Engineer: A glutamate flanked by an arginine and hydrophobic side chains marks this site on RutR, a TetR-family regulator of pyrimidine catabolism from Alphaproteobacteria.

The target sequence is MLDAWLDPLRDLDPEGEPVAEVLAYVRRKLELSRSFPRESRLFANEVLRGAPHLSEVLGGELARLVEEKAAVLERWMAEGRIARMPAKHLVFSIWALTQHYADFDTQVRAVLGEGHDPFAEAGEFLDTLFRRLLAP

The starting minibinder, 92 residues long, is SKLREAVIEFGFIIVDFLFDEYGDKLSAEELRRLRKLKNLLEDLENDPGVDLDDFIDEAIDILDYLIENGSNEQAKFAASMYRDFLRWIKAQ

A model of the two together, with the target as the first chain:
Amino acid sequence: MLDAWLDPLRDLDPEGEPVAEVLAYVRRKLELSRSFPRESRLFANEVLRGAPHLSEVLGGELARLVEEKAAVLERWMAEGRIARMPAKHLVFSIWALTQHYADFDTQVRAVLGEGHDPFAEAGEFLDTLFRRLLAP
Amino acid sequence: SKLREAVIEFGFIIVDFLFDEYGDKLSAEELRRLRKLKNLLEDLENDPGVDLDDFIDEAIDILDYLIENGSNEQAKFAASMYRDFLRWIKAQ
């Protein structure tokens, strides 16, 4: 279902607790990368090539969803409930920092070596990173 | 057309990905249906007389079967990427 790629962002609840909602989104994105790493790389490769197929389809619907959720984030910033920052770049940063662990799995594992769980370690690190970033 | 060409190109990308990455995890029935989809793509590519809308309808039926009845969640996710693409094309 196309929804599987968009559901993590769709599930961001404008009525929820702002910091908790953004951290849950980070966690959902990281879980997608953990569960569907080959599919993440397929998508990433398509986009890197200028997105001749997949990105055009998703670009309209994804762009609308990002606009909607960016507006929610900006409202939370205006209310002082999360730190002020460009909402769309926050979203891009969440994508980049979670998808990295699927898209560059070979590099991550080469650097960390054996005896590591990269997704568990990433989850702990990203929770801390974004909790500090979002603090108003 | 550009649309027909995109349907063909992305179709082969997804079908070949499914065979290459998950072929050993799919049931015989799933493989049979995936091979049928590949054959339909080949027909669409090689015969300008094949109707694009008829292809899309049949491809969606095959992909819906794989998504609803498959046991491998990753293969179902990949199949859904093409099925959702085809649904978007049909809605245009």

How do they meet?

Analyst: All structures and changes in binding here are computed, not measured. The binder's helix 1 lies against target Arg38, Glu39, Leu42, His53 and Leu54. Its helix 4 also reaches that glutamate, along with the target's N-terminus, Leu32, Phe36 and Val57.

Engineer: What happens in the first trial, with Y22N in helix 1 and A78E in helix 4?

Analyst: Predicted binding is weaker. Binder Tyr22 originally rests against target Arg38 and hydrogen-bonds to Glu39, which binder Ala78 just grazes. The variant cannot be placed reliably, so a lost hydrogen bond and repulsion between glutamates are only possible explanations.

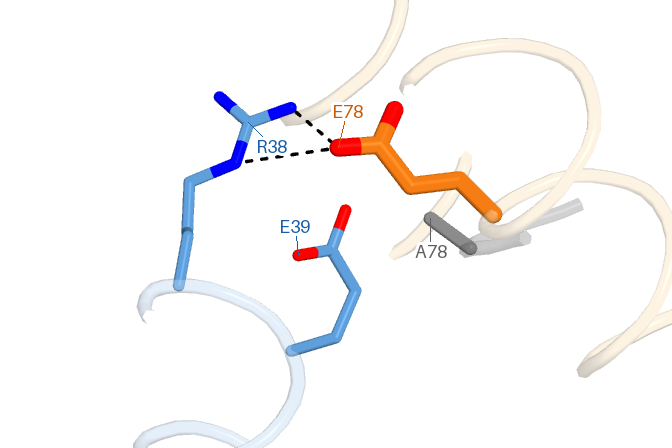
A78E is shown near target Arg38 and Glu39, with the old side chain gray, the new one orange and target residues blue. These views use one predicted model apiece and draw its polar contacts as dashes; some don't hold up in repeat predictions, and the text doesn't count them.

Engineer: And Y22F with R83N?

Analyst: The calculation disfavors the pair and leaves its pose uncertain. Binder Arg83, in helix 4, has no lasting target contact to lose. Phenylalanine lacks the hydroxyl that bonds to target Glu39, a plausible cost that this trial does not isolate.

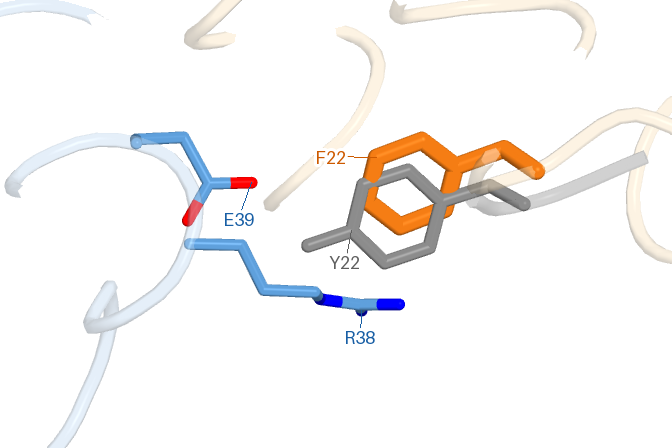
Y22F is shown with target Arg38 and Glu39.

Engineer: What about F77Y, in helix 4?

Analyst: It is predicted to improve binding and becomes the running best. The ring keeps target Leu32, Phe36 and Glu39 but leaves Ala4 and Trp5, while binder Ala6 gains contact with target His53. The only addition is a hydroxyl, and these contacts do not clearly explain its benefit.

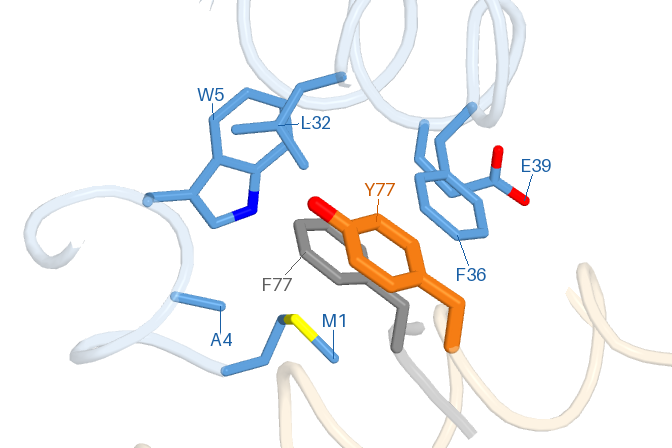
F77Y is shown among target Ala4, Trp5, Leu32, Phe36 and Glu39.

Engineer: How does L40K, in helix 2, fare?

Analyst: It is predicted to be tolerated, with essentially no change. Neither leucine nor lysine engages the target steadily, and the mutation is not kept.

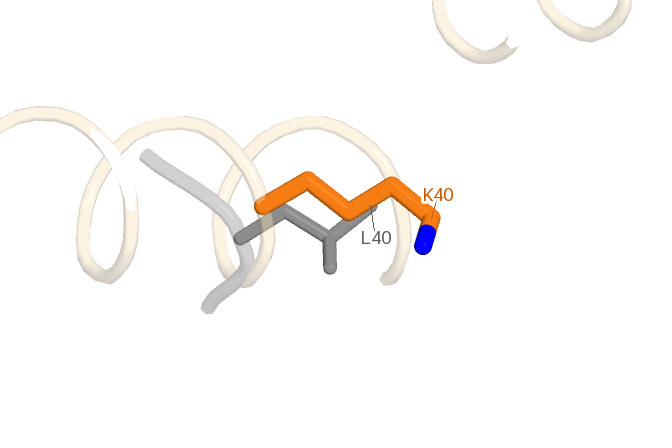
L40K is shown with no target residue close enough to draw.

Engineer: What comes of F17W with D84Y?

Analyst: A large predicted loss. In helix 1, tryptophan retains phenylalanine's contacts with target Arg38 and Leu42 but loses Glu39, as does binder Met81. In helix 4, Asp84 only brushes target Leu2, whereas tyrosine meets target Asp3 and Leu6 and hydrogen-bonds to Arg10. The added bulk may disturb the fit around target Glu39, though either mutation could be responsible.

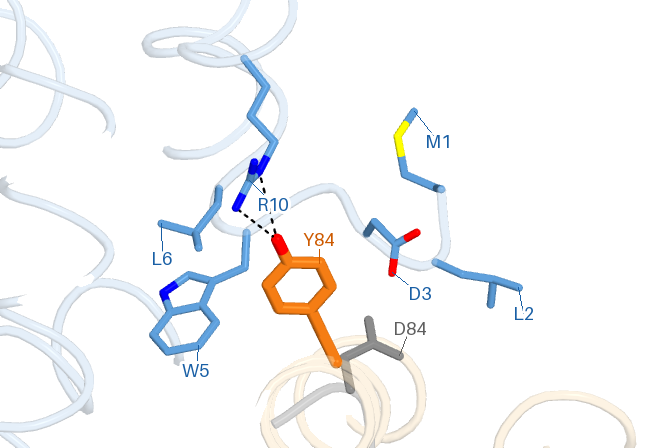
D84Y is shown with target Leu2, Asp3, Leu6 and Arg10.

Engineer: And A6Y with S80F?

Analyst: Predicted binding is much weaker, with no dependable pose. Binder Ala6 in helix 1 normally sits against target His53 and Val57, and Ser80 in helix 4 skims target Met1. Two large rings replacing small side chains may crowd the interface.

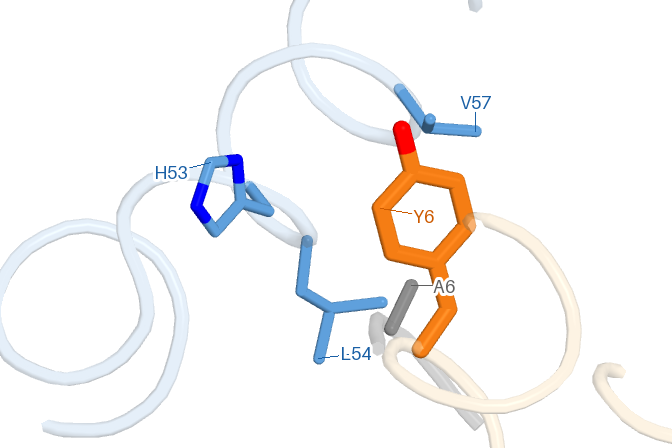
A6Y is shown beside target His53, Leu54 and Val57.

Engineer: What does A6F with W88Y do?

Analyst: It is predicted to impair binding. Binder Phe6 keeps target His53 and exchanges Val57 for Ala51 and Leu54. In helix 4, Tyr88 preserves tryptophan's contacts with target Leu2, Val57 and Glu61 and adds Met1. The contacts offer no evident cause.

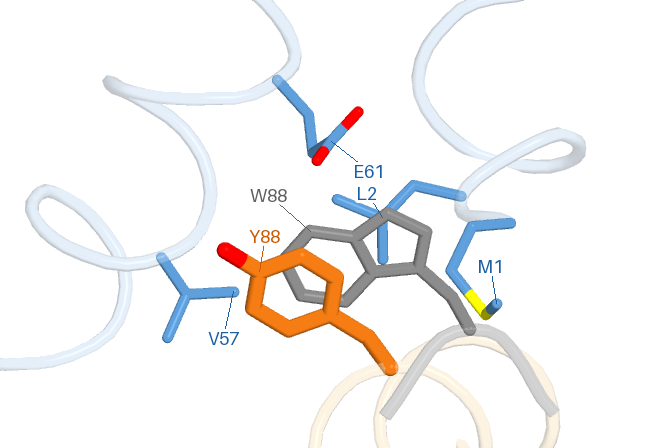
W88Y is shown with target Met1, Leu2, Val57 and Glu61.

Engineer: How about E5Y and F17E, both in helix 1?

Analyst: They are strongly disfavored by the calculation. In the running best, Glu5 touches target His53, and Phe17 covers target Arg38, Glu39 and Leu42. Replacing that ring with an acid could sacrifice packing and repel target Glu39, but the variant's placement is unresolved.

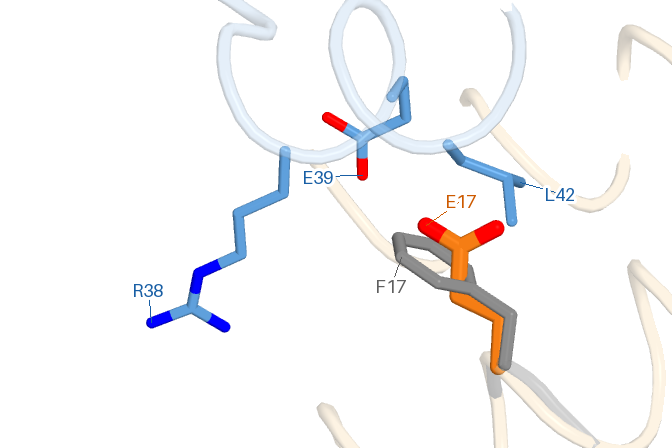
F17E is shown near target Arg38, Glu39 and Leu42, with the variant laid onto the earlier design's pose.

Engineer: And A6F combined with Y77W?

Analyst: The predicted loss is large, and no trustworthy pose emerges. Tryptophan may be too bulky for tyrosine's place against target Leu32, Phe36 and Glu39. However, the ring replacing binder Ala6 beside target His53 and Val57 could also contribute.

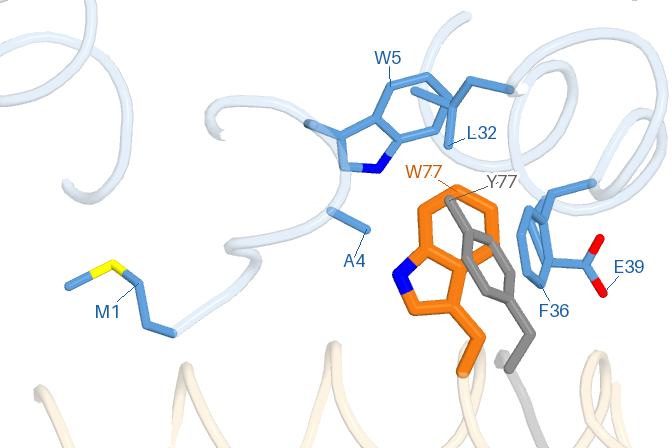
Y77W is shown among target Trp5, Leu32, Phe36 and Glu39.

Engineer: What about Y77M alone?

Analyst: Predicted binding weakens. Methionine keeps target Phe36 and Glu39 but trades Leu32 for Ala4 and Trp5. Despite new hydrogen bonds elsewhere, binder Ala6 loses target His53, and binder Ile13 loses target Leu42 and Glu46. A flexible chain may seat the binder less well than tyrosine's ring.

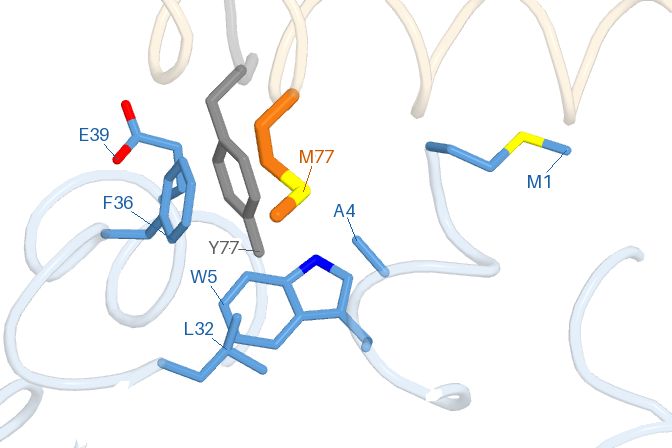
Y77M is shown with target Ala4, Trp5, Leu32, Phe36 and Glu39.

Engineer: And Y77V with M81S, a helical turn apart?

Analyst: The pair is predicted to be damaging. Of tyrosine's partners, valine retains only target Phe36. Serine touches target Met1 in place of methionine's Trp5 and Glu39, and binder Phe85 loses target Val57. The shorter side chains probably leave this surface underfilled.

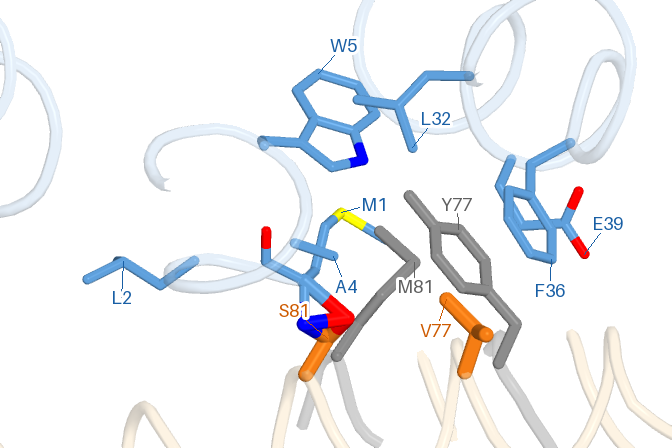
Y77V and M81S are shown with target Met1, Trp5, Phe36 and Glu39.

Engineer: How does Y77L compare with the running best?

Analyst: It gives a predicted loss. Leucine reaches target Trp5, Phe36 and Glu39 but misses Leu32. Among other shifts, binder Ile13 again loses target Leu42 and Glu46, while binder Glu9 gains a salt bridge to target Arg49. Hydrophobicity alone seems insufficient to replace tyrosine.

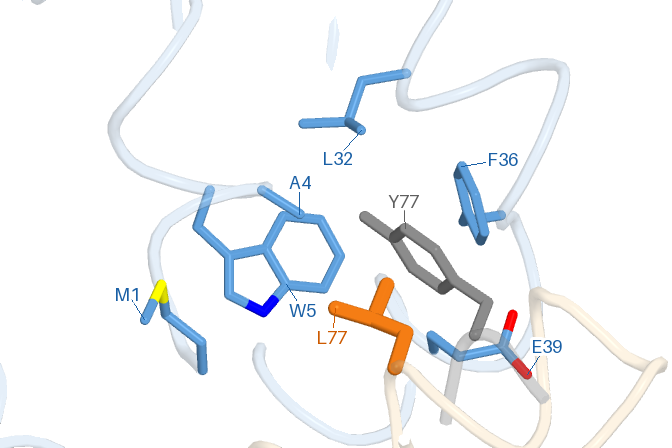
Y77L is shown among target Trp5, Leu32, Phe36 and Glu39.

Engineer: What follows from K2E with Y77F?

Analyst: The calculation disfavors them. Reversing the charge of Lys2, in helix 1, removes its salt bridge to target Glu56. Phenylalanine keeps tyrosine's partners and regains target Ala4 and Trp5, but it undoes the earlier predicted gain, so the salt bridge need not explain the result.

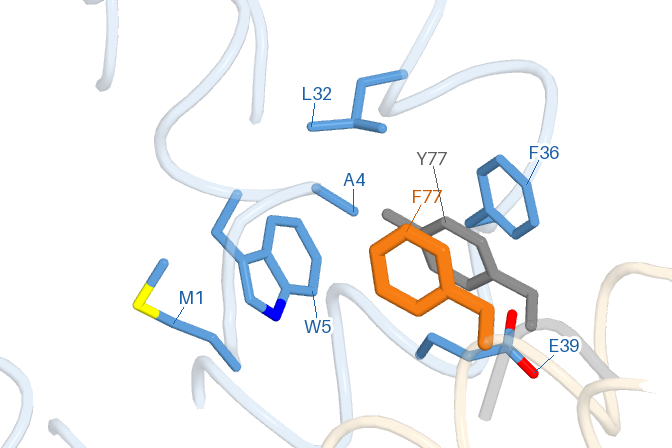
Y77F is shown with target Ala4, Trp5, Leu32, Phe36 and Glu39.

Engineer: And E9L with D84I?

Analyst: Binding is predicted to be weaker. Glu9, in helix 1, hydrogen-bonds to the backbone of target His53 and Leu54, whereas leucine finds no steady partner. Binder Ile84 meets target Asp3 and Trp5 instead of grazing Leu2, and binder Glu21 loses its backbone hydrogen bond to target Arg38. The lost polar contacts may outweigh the new packing.

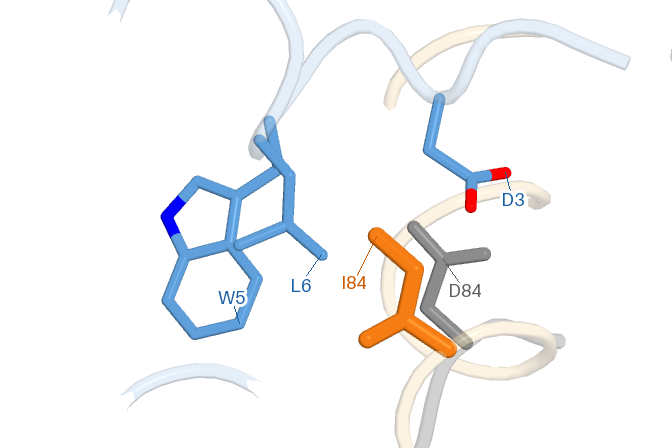
D84I is shown near target Asp3, Trp5 and Leu6, with the old binder laid onto the new pose.

Engineer: What does Y22N do by itself?

Analyst: It is predicted to impair binding. Asparagine maintains neither the packing against target Arg38 nor the hydrogen bond to Glu39. It is polar, but apparently too short to bridge the gap.

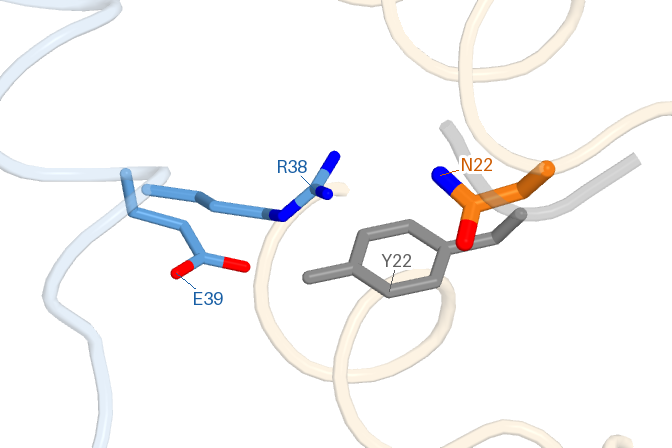
Y22N is shown beside target Arg38 and Glu39.

Engineer: How about E9N with F17H?

Analyst: This is a predicted gain, and both join Tyr77 in the running best. Binder Asn9 still touches target His53, without glutamate's bonds to the backbone. Binder His17 keeps a ring against target Arg38 and Leu42 and now hydrogen-bonds to Glu39, against which binder Ala78 also settles. A polar ring plausibly suits this partly charged patch, though neither mutation is tested alone.

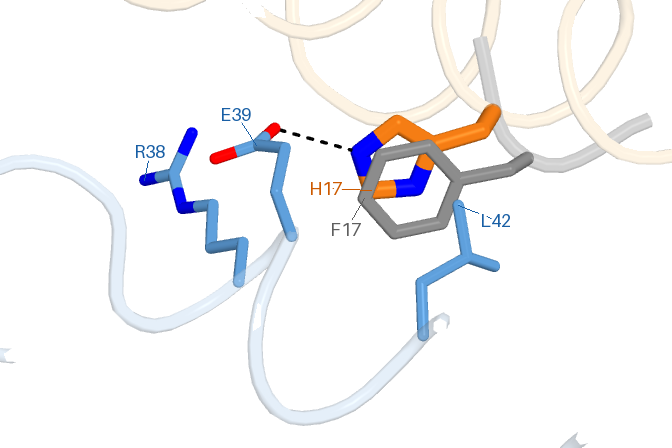
F17H is shown with target Arg38, Glu39 and Leu42.

Engineer: And A78K?

Analyst: It is predicted to be severely damaging. Binder Ala78 lies directly against target Glu39, and the lysine variant has no reliable pose despite the complementary charge. Since glutamate here also belongs to a disfavored pair, limited room is a likelier explanation than charge.

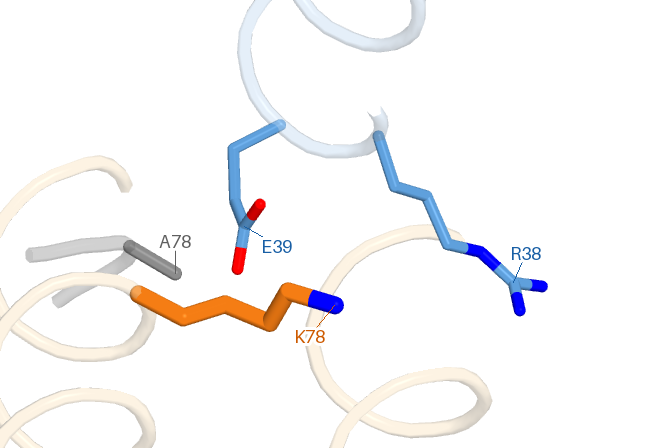
A78K is shown near target Arg38 and Glu39.

Engineer: What about Q74S, in helix 4?

Analyst: Predicted binding is about unchanged, so glutamine stays. It hydrogen-bonds to the backbone of target Ser35 and leans on Phe36, while serine only brushes those residues and Glu39. That bond appears dispensable.

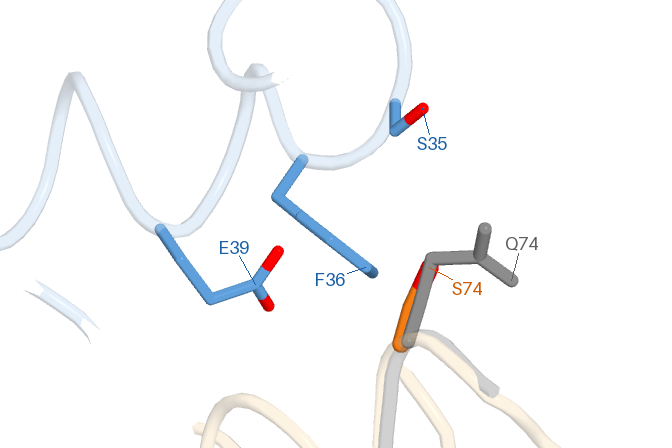
Q74S is shown with target Ser35, Phe36 and Glu39.

Engineer: And K2R with F85Y?

Analyst: The calculation favors the pair, and both are kept. Binder Arg2 loses lysine's salt bridge to target Glu56 and has no steady contact. In helix 4, Tyr85 preserves phenylalanine's packing against target Leu54 and Val57 and adds a hydrogen bond to the backbone of His53. That hydroxyl may supply the gain, but the trial does not separate the mutations.

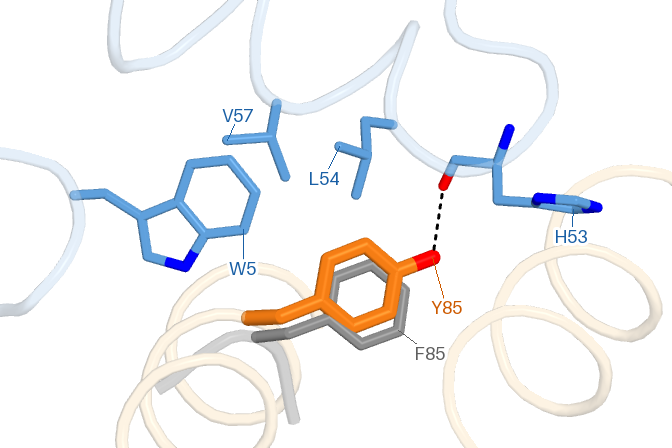
F85Y is shown among target Trp5, His53, Leu54 and Val57.

Engineer: Which design is best overall?

Analyst: The one carrying K2R, E9N, F17H, F77Y and F85Y. Its predicted binding is much stronger than the starting design's, and its interface is modelled with confidence.

Its sequence is SRLREAVINFGFIIVDHLFDEYGDKLSAEELRRLRKLKNLLEDLENDPGVDLDDFIDEAIDILDYLIENGSNEQAKYAASMYRDYLRWIKAQ

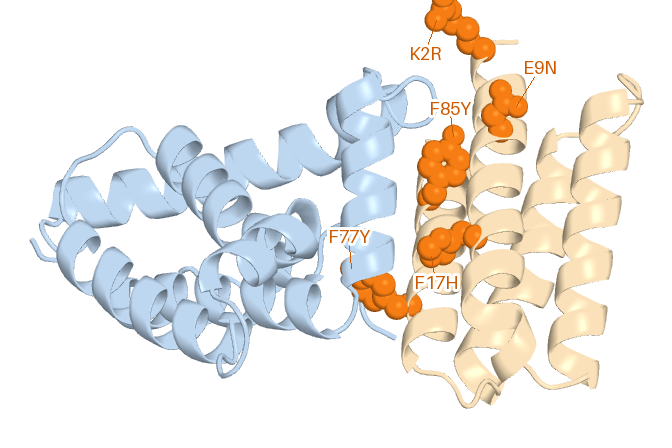
The whole final complex is shown with the target pale blue, the binder pale orange and side chains that differ from the start as orange spheres.

Engineer: So what does this target want from a binder?

Analyst: The predictions favor rings that both pack and hydrogen-bond. Binder His17 and Tyr22 lie against target Arg38 and bond to Glu39, beside a salt bridge from binder Glu21 to target Arg38. Binder Tyr77, preferred over every alternative tried, covers target Leu32 and Phe36 and, in the final model, bonds to the backbone of target Ala4. Binder Tyr85 plays a similar part at target His53, Leu54 and Val57, although the support for it and His17 comes from paired mutations.

The predictions also favor keeping alanine at binder position 78 and, less certainly, at 6. They argue against long charged side chains at 78, aliphatic ones at 77 and shortening Tyr22. On paired evidence only, they also discourage glutamate or tryptophan at 17 and bulky hydrophobic replacements for Asp84.